# Designing a minibinder for Anaplasma N utilization substance protein B

Target, N utilization substance protein B from Anaplasma: MGVGSESDNLPWYSGKTSARFLAVQGAYSMMFSSYSTEDLDELLEHLCEMRDVLGLGRVDKRLLTKILGSMLSKYSEIDAIISEHISKKWTMDRINLISLSVMRAGICELLCFNTNESVVINEYVDIASYALEDAEVDFVNAILNKAKVVRLGRGAEVQDLVSNGVALLPKSC

Starting minibinder: MKALFKLIFALSKPKPDEALKHFSAHFEEDLENGIISPEEIKEIKELLEKVADKYPGNPDLEKVKDLINQ

Folding the sequences together gives this model.
């Protein structure tokens, strides 16, 4: 963490990294309210204001906007992937809200974008590590890697929604 | 710094009343259990000052402020 300032534990050096952090904040906000596409502009404006409060610097607003919009349009697909890959030792109601937020934003980027999967996973796991204990961070990491493997196993096609393959897999869990 | 980031996440919503209620309840418990460091309390205090005008009279933010000033 070569930020150089003694109080800087928020080392957001790129506009994409800042956008991902804010996207996780947006995912968290969505858990407390039902957001529509019409509400997206208000949420985006608020997140940009919080960027200034937190001193995050520049933000890739295009990436942030696309992640937020994609989470709203694909929430059922994203949650189906999470639900399918939680182990029998965990239930959805035991996942803390920040872990779930990181998973939703991360899976959204894996499903809807062609960003290098290792980059996406590392970025979102880093975000999780700021607020979560090691066991929870490990859980987030495992879920994100399973989401990546499902895409790779199906030829990594973005339009090949997981509806055919993912919906059939839960029976063998 | 985990409590600080939890507060940052609670402030993610333009009208964060319910998220702040959730945060303040867990913060009180964590503070009583001694898990929140003096350095983290300082950072939380600074964040509260930065957002004071945005959420005037919010009861959960006032509760957090009162707890760290005990």
């Amino acid at each position: 963490m070569g930020v150089g300032s003694e109080s800087d534990n928020l080392p957001w050096y790129s506009g994409k990294t800042s956008a991902r952090f804010l996207a996780v904040q947006g995912a968290y906000s969505m858990m407390f309210s039902s957001y529509s596409t019409e509400d997206l502009d208000e949420l985006l404006e608020h997140l940009c204001e919080m960027r200034d409060v937190l001193g995050l610097g520049r933000v890739d607003k295009r990436l942030l906007t696309k992640i937020l919009g994609s989470m709203l349009s694909k929430y059922s697909e994203i949650d189906a992937i999470i639900s399918e890959h939680i182990s029998k030792k965990w239930t959805m109601d035991r996942i803390n809200l920040i872990s779930l937020s990181v998973m939703r934003a991360g899976i959204c980027e894996l499903l809807c974008f062609n960003t290098n999967e290792s980059v996406v996973i590392n970025e979102y796991v880093d975000i999780a590590s700021y607020a979560l204990e090691d066991a929870e961070v490990d859980f987030v990491n495992a879920i994100l890697n399973k989401a990546k493997v499902v895409r790779l196993g199906r030829g990594a096609e973005v339009q090949d929604l997981v509806s055919n393959g993912v919906a059939l897999l839960p029976k063998s869990c | 710094m985990k409590a600080l980031f939890k507060l940052i996440f609670a402030l993610s919503k333009p009208k964060p009343d319910e998220a702040l209620k959730h945060f303040s309840a867990h913060f009180e418990e964590d503070l009583e259990n001694g898990i929140i460091s003096p350095e983290e309390i300082k950072e939380i205090k600074e964040l509260l000052e930065k957002v004071a005008d945005k959420y005037p009279g919010n009861p959960d933010l006032e509760k957090v402020k009162d707890l760290i000033n005990q």

Every structure and outcome here reflects how a prediction model sees the interface, and none comes from a lab measurement.

## The first helix and the loop beyond it

Q: The binder's Phe9, in its first helix, rests against target Phe21, Val24, Gln25, Tyr28 and Ile98. What does Phe9 to Trp do?

A: The variant ranks far worse, and the model cannot place the binder with confidence. Tryptophan's double ring may be too large for this site.

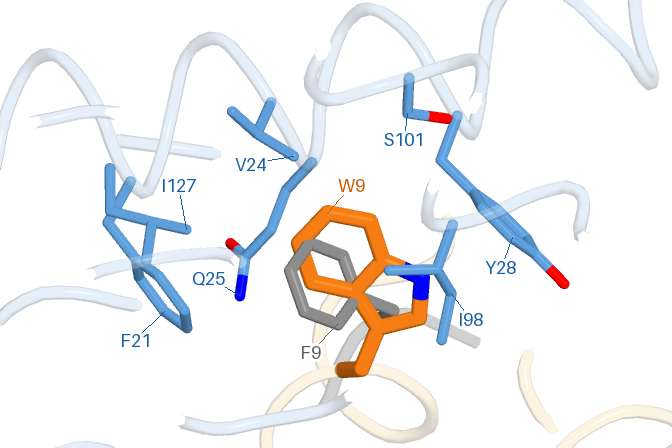
Binder Phe9 (gray) to Trp (orange), with target residues including Phe21, Val24, Tyr28 and Ile98 in blue. Only one of the repeated predictions is pictured each time, with dashes for its possible hydrogen bonds; a bond that most other predictions lack is treated as absent in the text.

Q: What about Phe9 to Ala, which leaves only a methyl group facing the same patch?

A: Predicted affinity is higher, making this the best design so far. Ala9 touches target Tyr28 and hydrogen-bonds through its backbone to target Gln25. The binder shifts, and its Lys2 gains a salt bridge to target Glu136. The benefit may come from this repositioning more than from alanine itself.

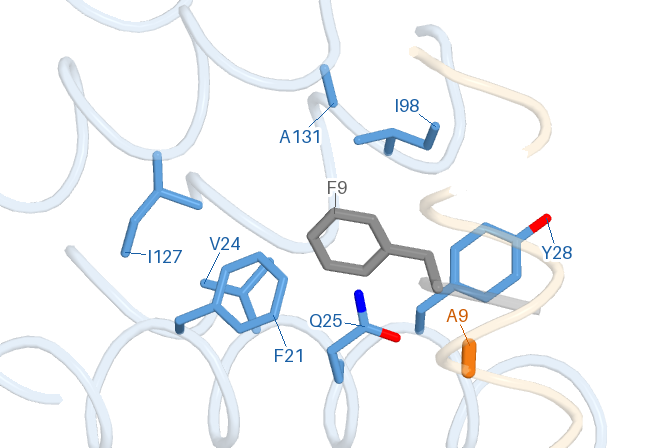
Binder Phe9 to Ala, near target Phe21, Gln25 and Tyr28.

Q: In the loop after the first helix, binder Lys13 hydrogen-bonds to target Ser33 and Tyr35. How does Lys13 to Val fare?

A: It ranks better, so Val13 is carried forward with Ala9. The binder shifts again, and valine nestles against target Tyr28, Ser29 and Phe32. A compact nonpolar side chain probably suits these aromatic neighbors better than a flexible, charged one.

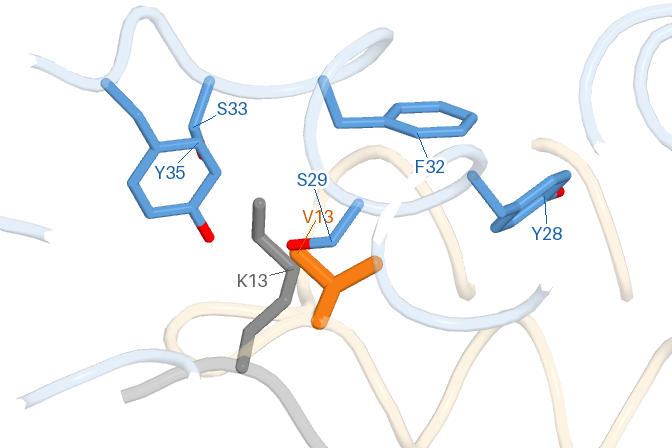
Binder Lys13 to Val, beside target Tyr28, Ser29, Phe32, Ser33 and Tyr35.

Q: Binder Ile8 touches target Phe21 and Leu54. In the binder's second helix, His22 only grazes target Tyr28 and Leu97, and Glu29 has no lasting partner. What follows from combining Ile8 to Tyr, His22 to Met and Glu29 to Tyr?

A: The combination is expected to hurt and is dropped. Tyr8 keeps target Leu54 but loses Phe21, Met22 meets target Phe32 and Leu97, and Tyr29 stays uninvolved. The lost Phe21 contact could matter, but no single substitution can be blamed.

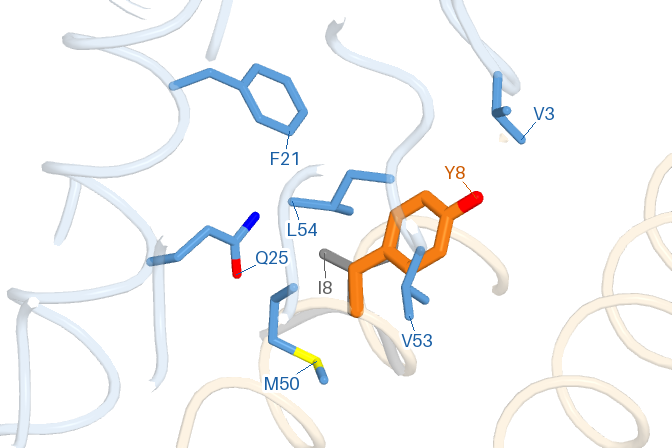
Binder Ile8 to Tyr, near target Phe21, Met50, Val53 and Leu54.

## The patch around target Phe21 and Ala131

Q: Binder Phe5 sits among target Phe21, Ile98, Ile127, Tyr130 and Ala131. What is the effect of Phe5 to Tyr, which adds a hydroxyl?

A: Predicted affinity is lower, so Phe5 stays. Tyr5 hydrogen-bonds to target Gln25 but loses Ile127 and Tyr130. Binder Ser12 also gains a bond to Gln25, while Ala9 loses its own. The new polar contacts apparently do not repay the lost packing.

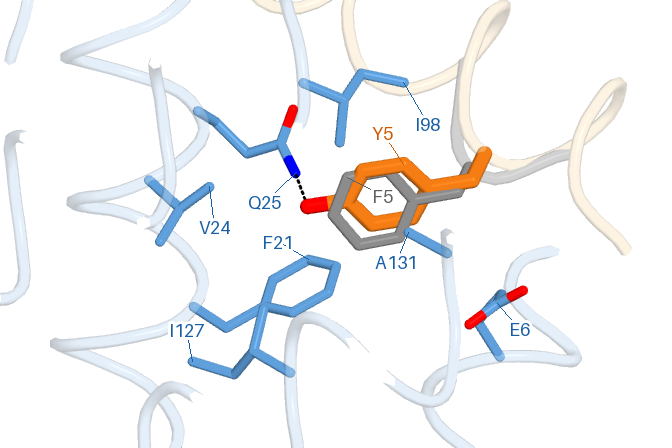
Binder Phe5 to Tyr, among target Phe21, Gln25, Ile98 and Ala131.

Q: Binder Ala3 and Ile36 make no consistent contact with the target. What if Ala3 to Glu and Ile36 to Ala accompany Phe5 to Tyr?

A: This variant also ranks worse than the best design so far. Tyr5 makes the same contacts as it does alone, and the other two positions remain off the interface. That points to tyrosine as the likely cause.

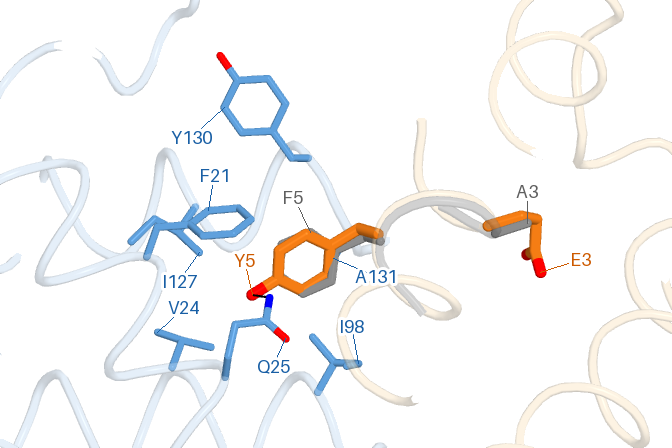
Binder Phe5 to Tyr and Ala3 to Glu, with target Phe21, Gln25, Tyr130 and Ala131.

## Between target Gln25 and His46

Q: Binder Ser12 ends the first helix, lying against target Gln25. How does the model judge Ser12 to Tyr?

A: By the model, the variant is far less likely to bind. Tyr12 reaches target His46, Glu49, Met50 and Val53, but the binder moves. Its Leu11 loses a backbone hydrogen bond to target His46, and its Ile8 leaves target Phe21. Making room for the ring seems to unseat the helix.

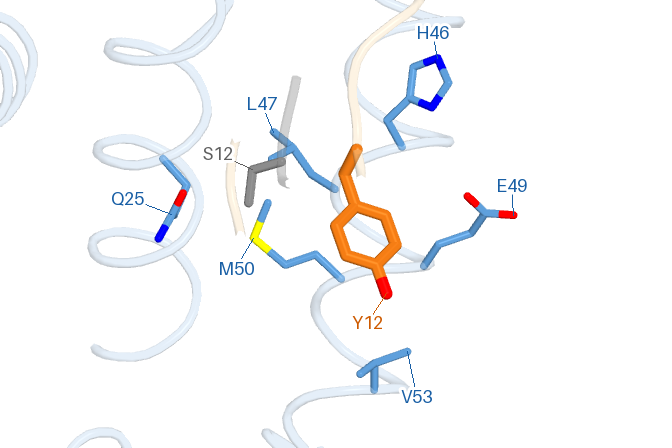
Binder Ser12 to Tyr, facing target His46, Glu49, Met50 and Val53.

Q: And Ser12 to Phe, the same ring without the hydroxyl?

A: It ranks worse, though by less than tyrosine, and Ser12 stays. Phe12 contacts target Gln25, Met50 and Val53, with backbone hydrogen bonds to target Gln25, Ser29 and His46. However, binder Phe5 loses target Ile98 and Ile127, and Ile8 again loses Phe21. Bulk here appears to cost packing further along the helix.

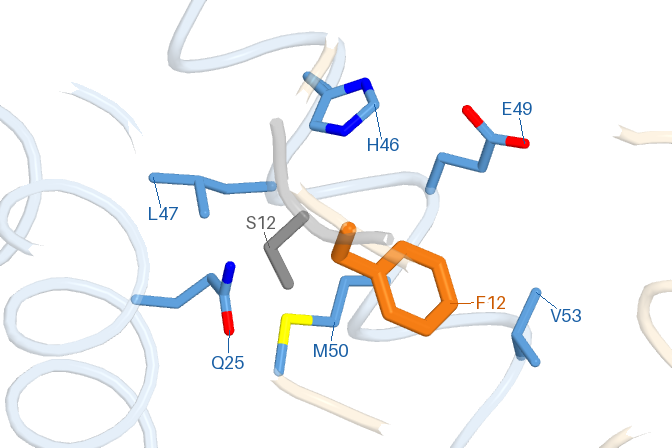
Binder Ser12 to Phe, near target Gln25, His46, Met50 and Val53.

## Both ends of the first helix

Q: What happens with Phe5 to Ile, which puts a branched, nonaromatic side chain in the patch between target Phe21 and Ala131?

A: Predicted affinity is much lower. Ile5 retains target Tyr130 and Ala131 but misses Phe21, Ile98 and Ile127, and binder Ile8 also parts from Phe21. This site probably needs the reach and flat surface of a ring as well as hydrophobicity.

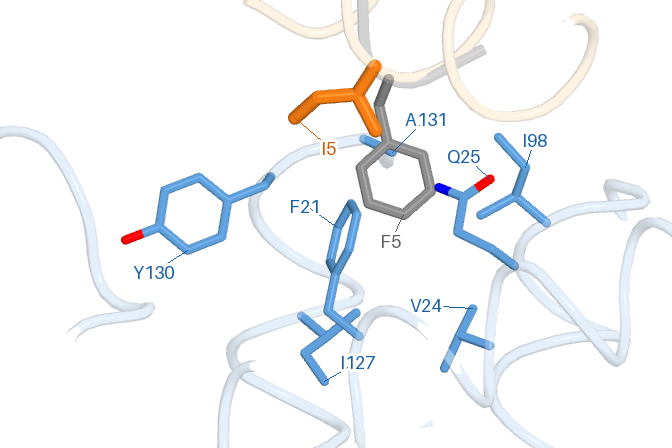
Binder Phe5 to Ile, with target Phe21, Ile98, Ile127, Tyr130 and Ala131.

Q: Just past the helix, binder Pro14 leans on target Leu43 and His46. What comes of Pro14 to Ser?

A: The substitution is expected to hurt badly. Ser14 still touches target His46 and adds hydrogen bonds to target Tyr35 and Glu42, but binder Leu11 loses its backbone bond to His46, and Ile8 loses target Phe21. Proline's rigidity may hold the loop in a shape that supports those contacts.

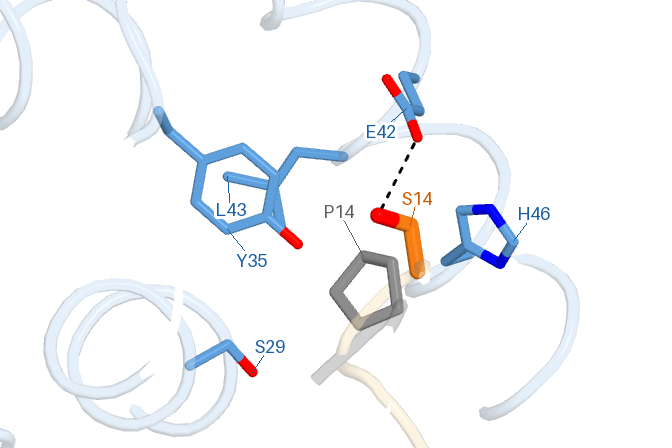
Binder Pro14 to Ser, beside target Tyr35, Glu42, Leu43 and His46.

Q: Binder Phe5 and Ile8 both touch target Phe21, while Ala19, in the second helix, touches target Phe32. How do Phe5 to Tyr, Ile8 to Tyr and Ala19 to Ser perform together?

A: They rank far worse. Tyr5 keeps most of its patch but loses target Ile127, Tyr8 trades target Phe21 for Val53, and Ser19 stays on Phe32. Binder Val13 also loses target Tyr28. Several small disruptions may add up, though their shares cannot be separated.

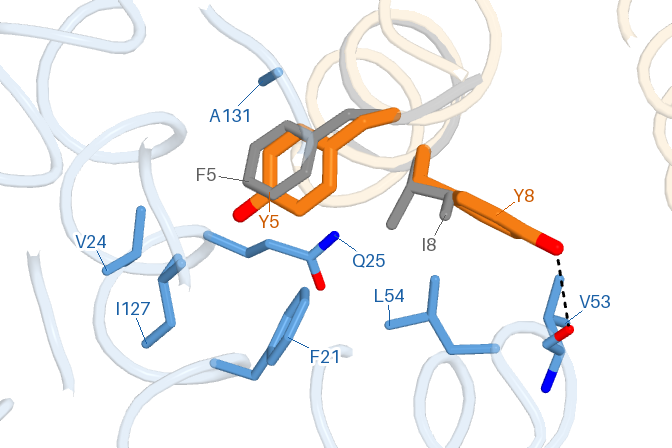
Binder Phe5 to Tyr and Ile8 to Tyr, near target Phe21, Val53, Leu54 and Ala131.

Q: Binder Lys2 lies along target Ala131, Leu132 and Glu133, hydrogen-bonding to the backbone of Leu132. What does Lys2 to Ile change?

A: The model finds this variant less likely to bind. Ile2 touches only target Ala131. Its shorter side chain cannot donate a hydrogen bond, which probably makes it a poorer match for this target loop.

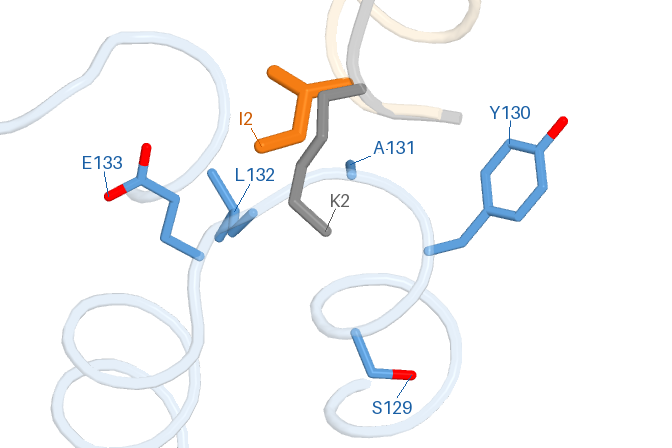
Binder Lys2 to Ile, alongside target Ala131, Leu132 and Glu133.

## The surface from target Phe21 to Phe32

Q: Binder Phe5 still occupies the patch lined by target Phe21, Ile98 and Ile127. Where does Phe5 to Lys rank?

A: It ranks far worse, and no reliable binding arrangement emerges. Burying a charge among nonpolar side chains is the likely problem. The best design so far remains the one with Ala9 and Val13.

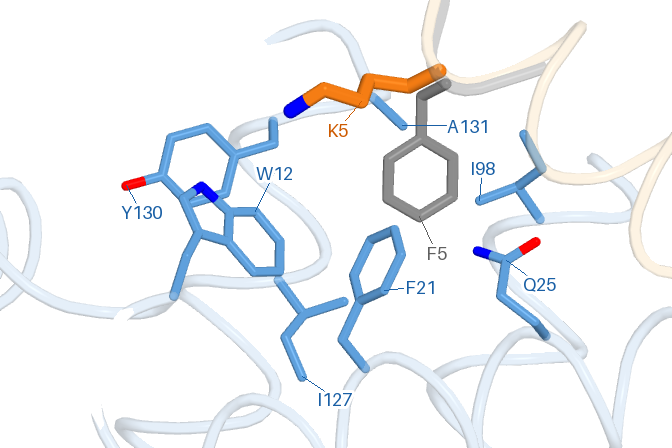
Binder Phe5 to Lys, with target Phe21, Ile98, Ile127 and Tyr130.

Q: Binder Phe5 fills that same patch, Ala9 contacts target Gln25 and Tyr28, and His22 brushes target Tyr28 and Leu97. What about Phe5 to Tyr, Ala9 to Phe and His22 to Met together?

A: Predicted affinity is higher, and all three substitutions are kept. Tyr5 touches target Phe21, Tyr130 and Ala131. The restored Phe9 spans target Phe21, Val24, Gln25, Tyr28 and Ile98, and Met22 settles on target Phe32. Binder Ser12 gains hydrogen bonds to target Gln25 and His46, although Ile8 loses Phe21.

Tyr5 alone ranks worse, and Phe9 trails alanine in the starting design, so context seems to matter. Perhaps Phe9 covers the surface that Tyr5 leaves at target Ile98 while Met22 extends the nonpolar contact, but the credit belongs to the combination.

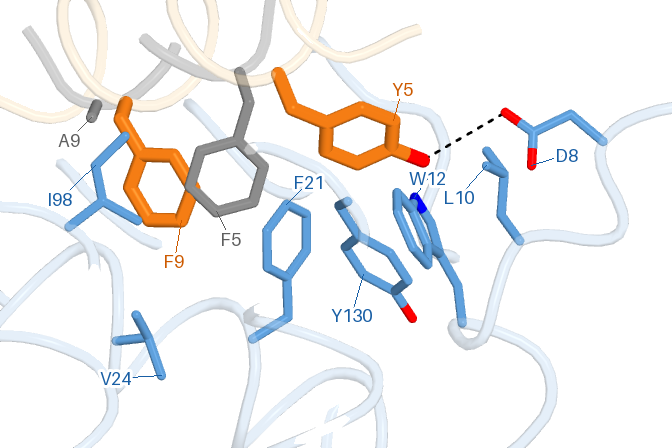
Binder Phe5 to Tyr and Ala9 to Phe, among target Phe21, Val24, Ile98 and Tyr130.

Q: Binder Tyr5 and Phe9 now share target Phe21, and Pro14 rests on target His46. What results from Tyr5 to Met, Phe9 to Lys and Pro14 to Ile?

A: This variant is much less likely to bind, by the model, which finds no convincing way to dock it. It is not kept. Losing both rings, placing a charge in a nonpolar patch and loosening the loop could each contribute.

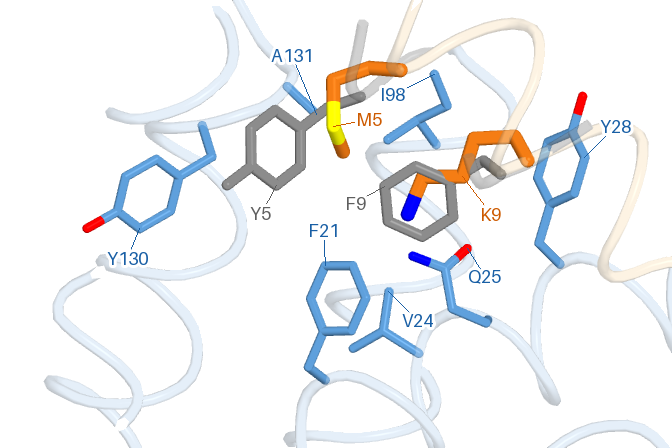
Binder Phe9 to Lys and Tyr5 to Met, near target Phe21, Tyr28, Ile98 and Tyr130.

## The whole interface

The best design overall ranks far better than the start and has a confidently predicted interface. Its net substitutions are Phe5 to Tyr, Lys13 to Val and His22 to Met.

Final sequence: MKALYKLIFALSVPKPDEALKMFSAHFEEDLENGIISPEEIKEIKELLEKVADKYPGNPDLEKVKDLINQ

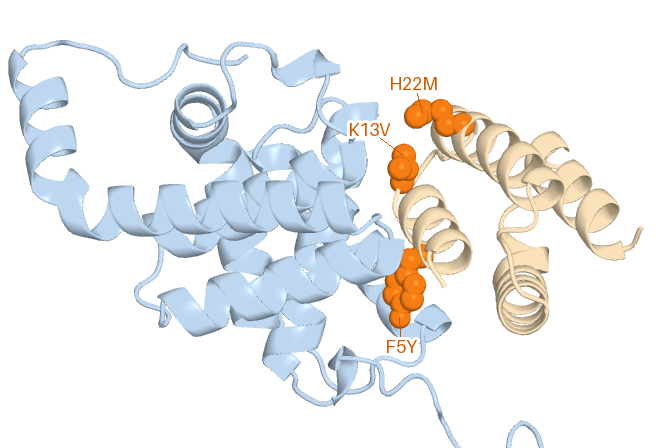
The final complex, with the target pale blue, the binder pale orange and the side chains that differ from the start as orange spheres.

The predictions favor an aromatic ring at binder position 5, against target Phe21, Tyr130 and Ala131. Phenylalanine is preferred there alongside Ala9, while the top design combines Tyr5 with Phe9 and Met22. They also favor a long hydrogen-bond donor, Lys2, by target Leu132, a small Ser12 by target Gln25, a compact nonpolar Val13 by target Tyr28 and Phe32, and a rigid Pro14 by target His46.

They argue against lysine or isoleucine at binder position 5, tryptophan at 9, aromatic rings at 12 and serine at 14. Tyrosine at 8 and lysine at 9 look unfavorable too, though both appear only in combinations. Extra contacts at one position are often not enough to raise predicted affinity when the first helix loses packing elsewhere.